The binder covered a patch on a DUF7352 domain-containing protein made of a short helix, the strands flanking it and a nearby loop. All structures and outcomes described here were computed, and none was measured in an experiment.

Target sequence: MKTIHKFRLEPGKEPTTLTLKEGYRVVRSEYIVPHKAVYLWVEQPLNVTTPTLERQFRVAHSGEPVPDSYEYLDTALDPFDPEAYHVFAVPVGEESLFNPAGEGASNDTLSRHNWQHTAIS

Starting minibinder, 64 residues: GYYYKYIDRGIELAYELPPEEAIAAFRRYQEERGASEADIAFMMDYYERNIIRVVAEDKRAAAQ

A model of the two together, with the target as the first chain:
């Protein structure tokens, strides 16, 4: 059995680390306007015995350089701003050792939910 | 553009008010600022389909 979850990608030049099941598949990205953030939809096996691995994903603006080895996945558009956010996978072996703990949980992890932090212009 | 200038207020209203009240308040906000009916209609269709839904999910999650 399989399912799809969404994961928030951190803004900026440093990749976001996600803990994913082997056999995962990136489905698409989207910019979620109330959250002011790019999300990645990832299909994963539901089998509890399937091993996990860590993968890094980079979000870059148009014109921002990324290493040649990064794999382009998708582009998310902000419908209210001319910004485009390009999502890349960092290849295994080039991943940064500096990284905040990845958010593998759904967006429903509530202890740090902060819905009054809508976008501020 | 016009739409991004107002959408931040729309997002705030969606978190502060129940859905039907937020929709009415955001429409009124745009009317008071001189938006055309065509612009409001386009924005309100997007708002109801995309902003209200996402915010409602956030609020439901927070209630648990």
């Amino acid at each position: 059995m399989k399912t799809i979850h969404k994961f928030r990608l951190e803004p900026g030049k440093e990749p976001t680390t996600l803990t994913l099941k082997e056999g995962y598949r990136v489905v698409r990205s989207e910019y979620i306007v109330p959250h002011k953030a790019v999300y990645l939809w990832v299909e994963q096996p539901l089998n509890v015995t399937t091993p996990t691995l860590e993968r890094q994903f980079r979000v870059a603006h148009s014109g921002e350089p990324v290493p040649d080895s990064y794999e382009y996945l998708d582009t998310a558009l902000d419908p209210f701003d001319p910004e485009a956010y390009h999502v890349f996978a960092v290849p295994v072996g080039e991943e940064s050792l500096f990284n905040p703990a990845g958010e593998g949980a759904s967006n429903d992890t509530l202890s740090r939910h902060n819905w009054q932090h809508t976008a501020i212009s | 553009g016009y739409y991004y200038k107002y959408i931040d207020r729309g997002i705030e209203l969606a978190y502060e008010l129940p859905p039907e009240e937020a929709i009415a308040a955001f429409r009124r906000y745009q009317e008071e600022r001189g938006a055309s009916e065509a612009d409001i209609a386009f924005m309100m269709d997007y708002y109801e389909r995309n902003i209200i839904r996402v915010v409602a999910e956030d609020k439901r999650a927070a209630a648990q």

The target's helix carried Val33, Pro34 and His35, with Ile32 and Lys36 on either side, and its loop ran from Asp78 to Asp81. From the binder's first helix, Tyr3, Tyr4 and Ile7 rested on target Phe80, Ile11 lay against Val33 and Pro34, and Asp8 formed a salt bridge with Lys36. From its third helix, Met43 and Tyr46 also met Phe80, Ile51, Val54 and Val55 gathered around Pro34, and Asp58 hydrogen-bonded to His35.

Mutations were made in the binder, and each mutant was compared with the parent, the best design up to that point.

## Mutant 1: positions 58 and 64

Threonine in place of Asp58, with phenylalanine in place of Gln64, was predicted to be a setback. The mutant could not be placed reliably on the target. Asp58 had hydrogen-bonded to target His35, while Gln64 had no lasting contact. Losing the carboxylate was a plausible cause, but the mutations were not separated.

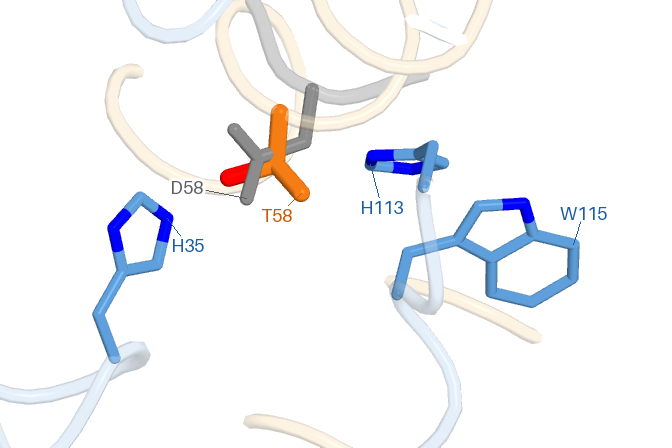
Threonine in place of Asp58, laid onto the parent's pose near target His35, His113 and Trp115, with the old side chain gray, the new one orange and target residues blue. Here and below, any dashes link polar atoms that lie close in one sampled model; the text follows the consensus of the predictions, so the two can differ.

## Mutant 2: positions 11 and 12

With methionine in place of Ile11 and tyrosine in place of Glu12, the binder was predicted to engage the target less strongly than the parent. Its pose became uncertain. Branched Ile11 had fitted against target Val33 and Pro34, perhaps better than a flexible methionine could. Glu12 had made no steady contact, though the tyrosine may also have contributed.

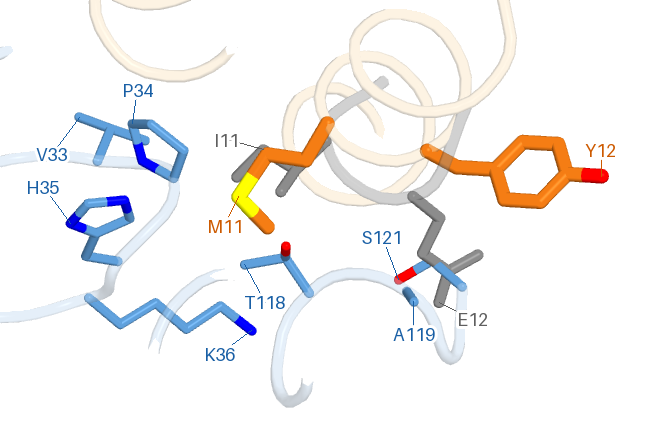
Methionine in place of Ile11 and tyrosine in place of Glu12, with target residues including Val33, Pro34, His35 and Lys36.

## Mutant 3: positions 12 and 61

For the binder carrying alanine in place of Glu12 and arginine in place of Ala61, modelled association was favored over the parent. The pose shifted. Position 12 still had no steady contact, and Arg61 came near target Lys6, a pairing of like charges, so these contacts did not explain the gain. This mutant became the parent.

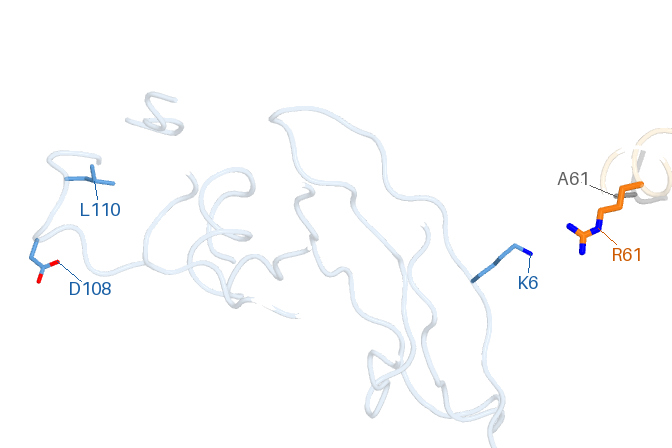
Arginine in place of Ala61, with target Lys6, Asp108 and Leu110.

## Mutant 4: position 1

Arginine in place of Gly1 drew a neutral prediction. The glycine's backbone had hydrogen-bonded to target Asp81, whereas the arginine found no lasting partner, despite carrying the opposite charge to that aspartate. The terminal bond seemed dispensable, and the parent was kept.

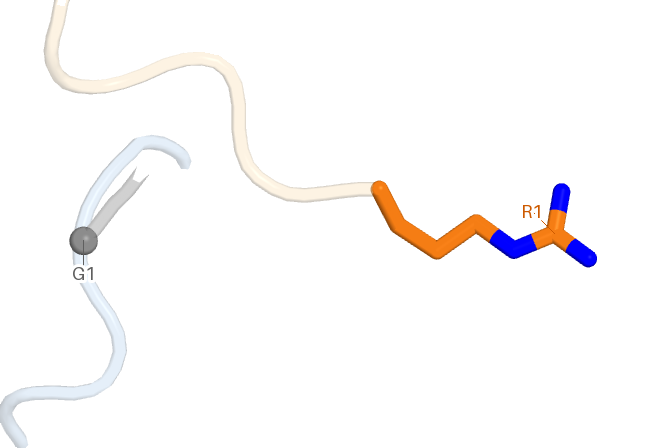
Arginine in place of Gly1, with the parent laid onto the new pose and no target residue close enough to draw.

## Mutant 5: positions 11 and 51

Glycine in place of Ile11, with tyrosine in place of Ile51, was likely a major setback. No dependable pose emerged. Both isoleucines had touched target Pro34, and Ile11 also Val33. Glycine removed one nonpolar side chain and tyrosine enlarged the other, so either a gap or crowding could have spoiled the fit.

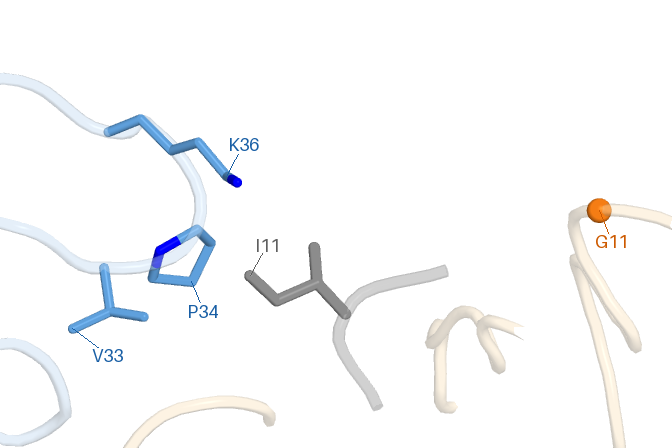
Glycine in place of Ile11, laid onto the parent's pose beside target Val33, Pro34 and Lys36.

## Mutant 6: position 1

The variant with glutamate in place of Gly1 was expected to engage the target about as strongly as the parent, which was retained. The backbone bond to target Asp81 disappeared again, with nothing replacing it. Neither charge had mattered much here, suggesting that these side chains faced solvent.

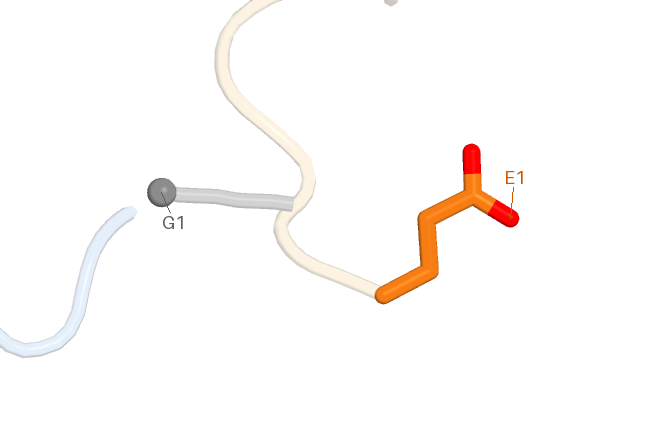
Glutamate in place of Gly1, with the parent laid onto the new pose and no target residue within drawing range.

## Mutant 7: position 7

With glycine in place of Ile7, predicted association was strongly disfavored relative to the parent. Ile7 had pressed against target Phe80, and without it the binder had no well-defined placement. This lone mutation probably uncovered part of the aromatic ring, and glycine may also have loosened the first helix.

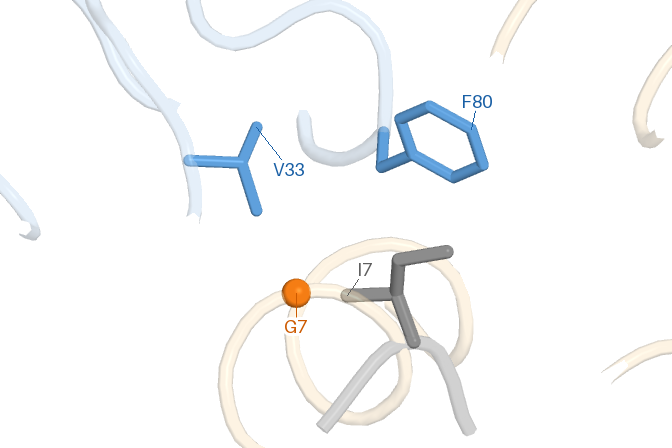
Glycine in place of Ile7, with target Val33 and Phe80.

## Mutant 8: positions 3 and 11

Phenylalanine in place of Tyr3 and tyrosine in place of Ile11 were modelled together, and the verdict was a large loss. The pose was unresolved. Position 3, previously on target Phe80, kept its ring but lost a hydroxyl. Position 11 gained a bulky ring that may have crowded target Val33 and Pro34. Neither could be blamed alone.

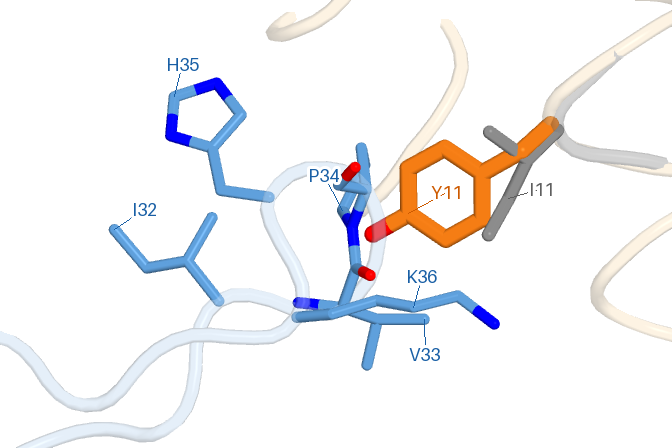
Tyrosine in place of Ile11, laid onto the parent's pose beside target Ile32 through Lys36.

## Mutant 9: position 58

Glutamine in place of Asp58 was predicted to be a severe setback. The aspartate had leaned on target His35 and hydrogen-bonded to it, while the mutant had no trustworthy pose. Glutamine can also form hydrogen bonds, but it is longer and uncharged, so the histidine appeared to favor aspartate's reach, its charge or both.

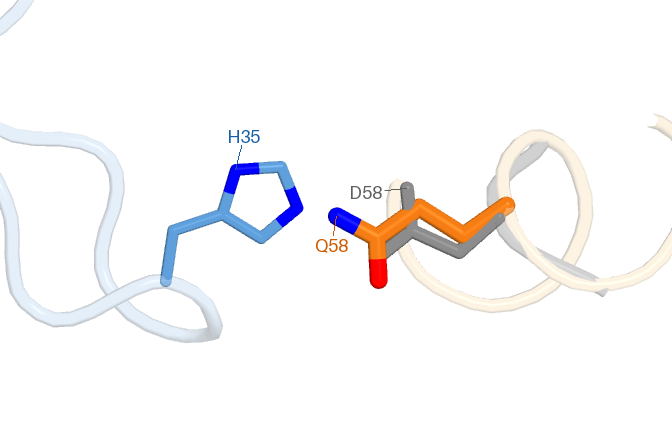
Glutamine in place of Asp58, laid onto the parent's pose next to target His35.

## Mutant 10: positions 3 and 58

With leucine in place of Tyr3 and arginine in place of Asp58, computed engagement was far weaker than the parent's. No convincing placement was found. The pair took an aromatic ring away from target Phe80 and put a long, positive side chain where a short acid had met target His35. Either might have sufficed.

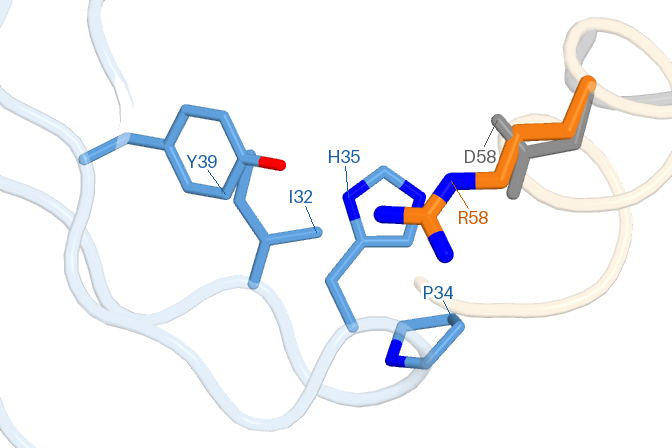
Arginine in place of Asp58, laid onto the parent's pose near target Ile32, Pro34, His35 and Tyr39.

## Mutant 11: positions 42 and 58

For the binder carrying methionine in place of Phe42 and threonine in place of Asp58, modelled association was heavily disfavored. Its position on the target was uncertain. In this parent Phe42 lay against target Phe80, so the mutant gave up a contact between rings along with the carboxylate facing target His35. Their separate costs were unknown.

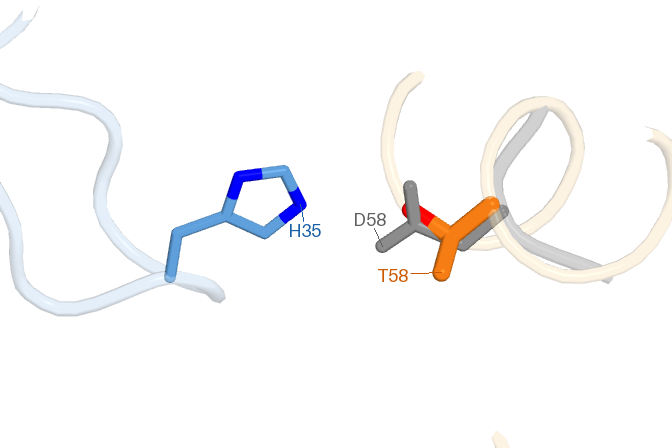
Threonine in place of Asp58, overlaid on the parent's pose beside target His35.

## Mutant 12: position 1

Serine in place of Gly1 was modelled next, and the verdict was a gain. Serine kept the backbone bond to target Asp81. Elsewhere, binder Tyr4 gained contacts with target Val33 and Lys36 and a hydrogen bond to Asp78, while binder Met43 left Phe80. The benefit may have come indirectly, through a reseated first helix. This mutant became the parent.

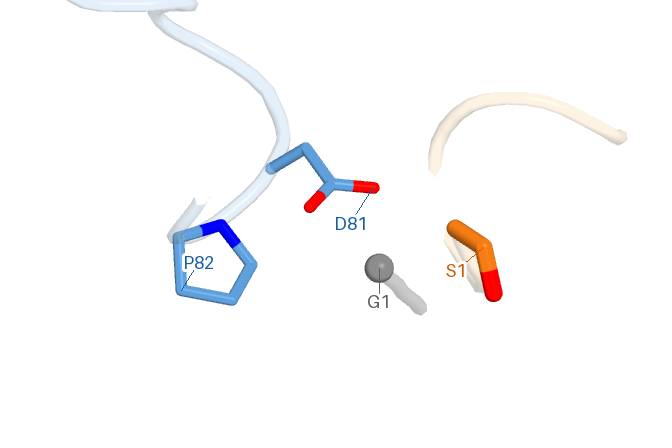
Serine in place of Gly1, with target Asp81 and Pro82.

## Mutant 13: positions 5 and 50

Glutamine in place of Lys5, with histidine in place of Asn50, was likely a large improvement. Neither position touched the target steadily, before or after. Binder Ser1 gained a hydrogen bond to target Asp81, and binder Ile51 reached target Val33. The effect seemed indirect and could not be assigned to either mutation. Both were carried forward in the new parent.

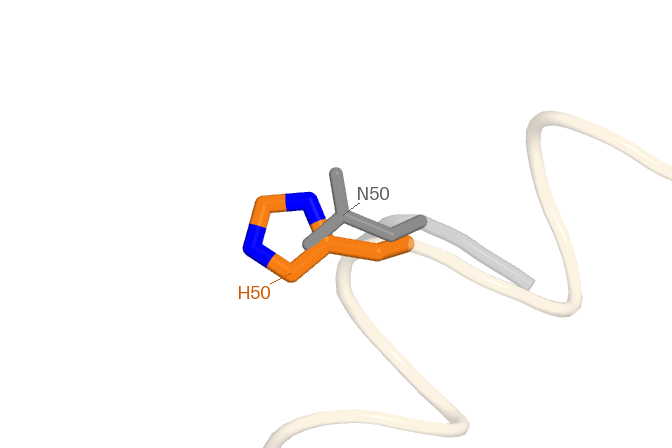
Histidine in place of Asn50, with no target residue near enough to draw.

## Mutant 14: position 3

The variant with leucine in place of Tyr3 was predicted to engage the target far less strongly than the parent. Leucine only grazed target Phe80, where tyrosine had rested against it. Binder Met43 regained Phe80, but Ser1 lost its bond to target Asp81 and Tyr4 lost target Lys36. Nonpolar character alone was apparently insufficient, and the broad ring may have steadied its neighbors.

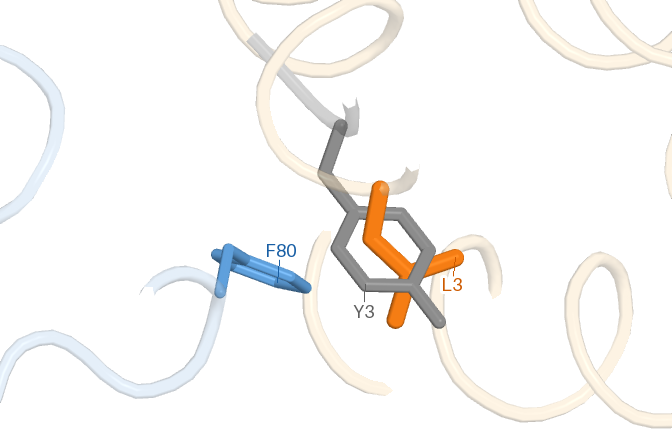
Leucine in place of Tyr3, with target Phe80.

## Mutant 15: position 1

With glycine in place of Ser1, predicted association was on par with the parent. Serine had hydrogen-bonded to target Asp81 and the backbone of Phe80, whereas glycine merely brushed Asp81. Those bonds seemed to add little in this parent, and serine's earlier advantage may have depended on context. Ser1 was kept.

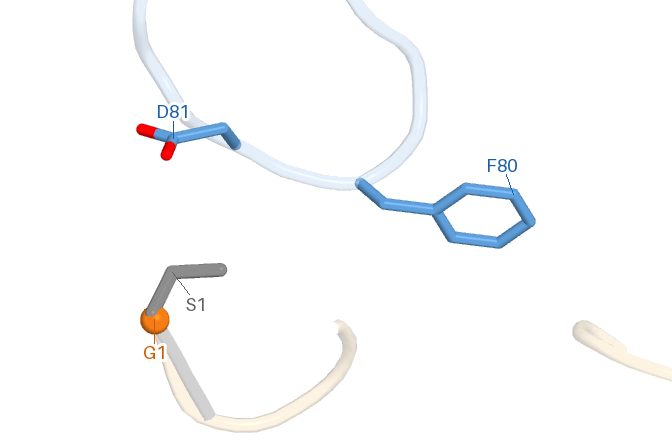
Glycine in place of Ser1, with target Phe80 and Asp81.

## Mutant 16: positions 42 and 58

Tyrosine in place of Phe42 and asparagine in place of Asp58 gave a large predicted loss. The binder adopted a different pose. Position 42 moved from target Phe80 to Arg112, and position 58 left His35 to touch Pro79 and hydrogen-bond to the backbone of Asp78. Adding a hydroxyl or removing a charge, both modest changes, could have upset the original arrangement.

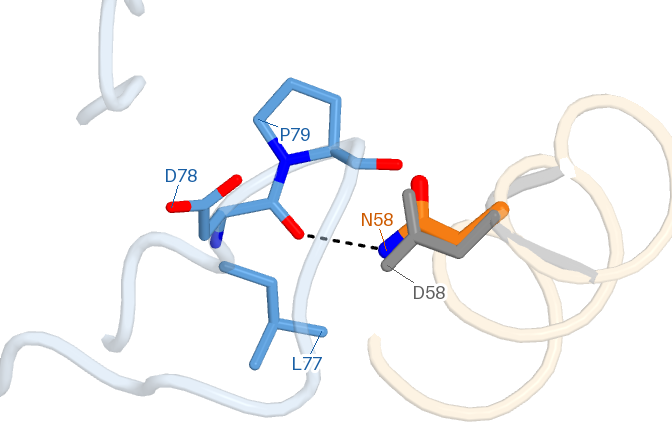
Asparagine in place of Asp58, with the parent laid onto the new pose, near target Leu77, Asp78 and Pro79.

## Mutant 17: positions 26 and 58

Tryptophan in place of Phe26, with glutamate in place of Asp58, was likely a serious setback. The pose could not be established. Glutamate kept the charge facing target His35 but lengthened the side chain. Phe26, in the second helix, had no steady target contact, yet a larger ring could have disturbed the fold, so length was not proven responsible.

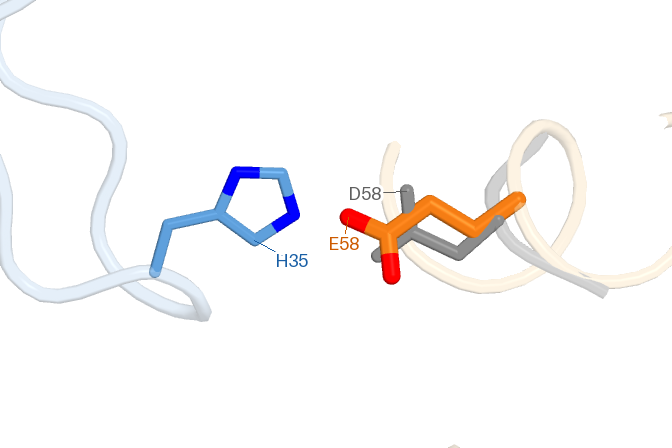
Glutamate in place of Asp58, laid onto the parent's pose beside target His35.

## Mutant 18: positions 42 and 46

With leucine in place of Phe42 and tryptophan in place of Tyr46, the binder was expected to engage the target much less strongly than the parent. It had no reliable pose. Phe42 had met target Phe80, and Tyr46 had spanned Val33, Pro79 and Phe80. Shrinking one side chain while enlarging the other probably disrupted their shared packing.

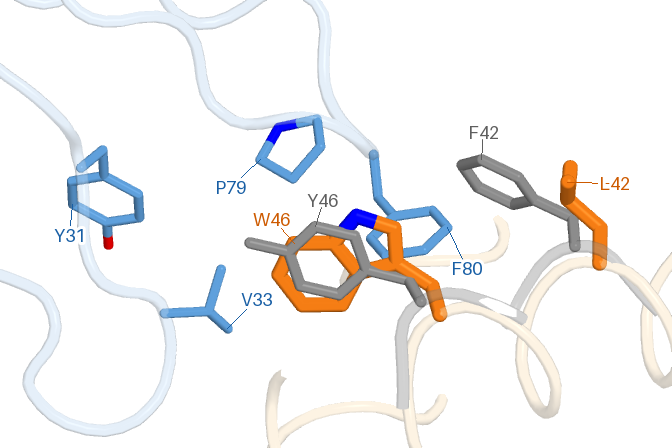
Leucine in place of Phe42 and tryptophan in place of Tyr46, with target Tyr31, Val33, Pro79 and Phe80.

## What the predictions favored

Mutant 13 was the best design overall, predicted to be far better than the start and with a confidently modelled interface. It carried Ser1, Gln5, Ala12, His50 and Arg61.

Final sequence: SYYYQYIDRGIALAYELPPEEAIAAFRRYQEERGASEADIAFMMDYYERHIIRVVAEDKRRAAQ

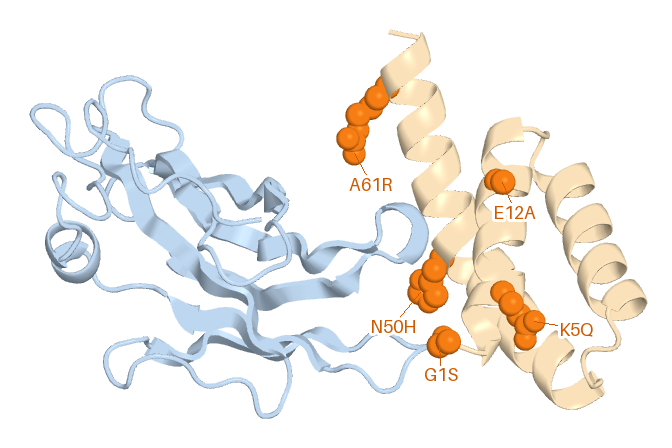
The final complex, with the target pale blue, the binder pale orange and side chains that differ from the start as orange spheres.

Around target Phe80, the predictions favored the binder's aromatic Tyr3, Tyr4, Phe42 and Tyr46 together with aliphatic Ile7. Single mutations supported Tyr3 and Ile7 most directly, and argued against shrinking either. Target Val33 and Pro34 were covered by branched, nonpolar Ile11, Ile51, Val54 and Val55, though changes at 11 and 51 were tested only in pairs and the valines were never varied.

Among polar contacts, the predictions favored a short acid, Asp58, facing target His35. Every mutant that replaced it fared worse, although only glutamine was tested alone. Binder Asp8 paired with target Lys36 and Tyr4 bonded to Asp78, both untested by mutation, while position 1 tolerated varied side chains.

The gains came from the rim or from positions without steady target contact. The predictions therefore favored exploring there, and avoiding changes in size or charge among the side chains holding target Phe80, Pro34 and His35.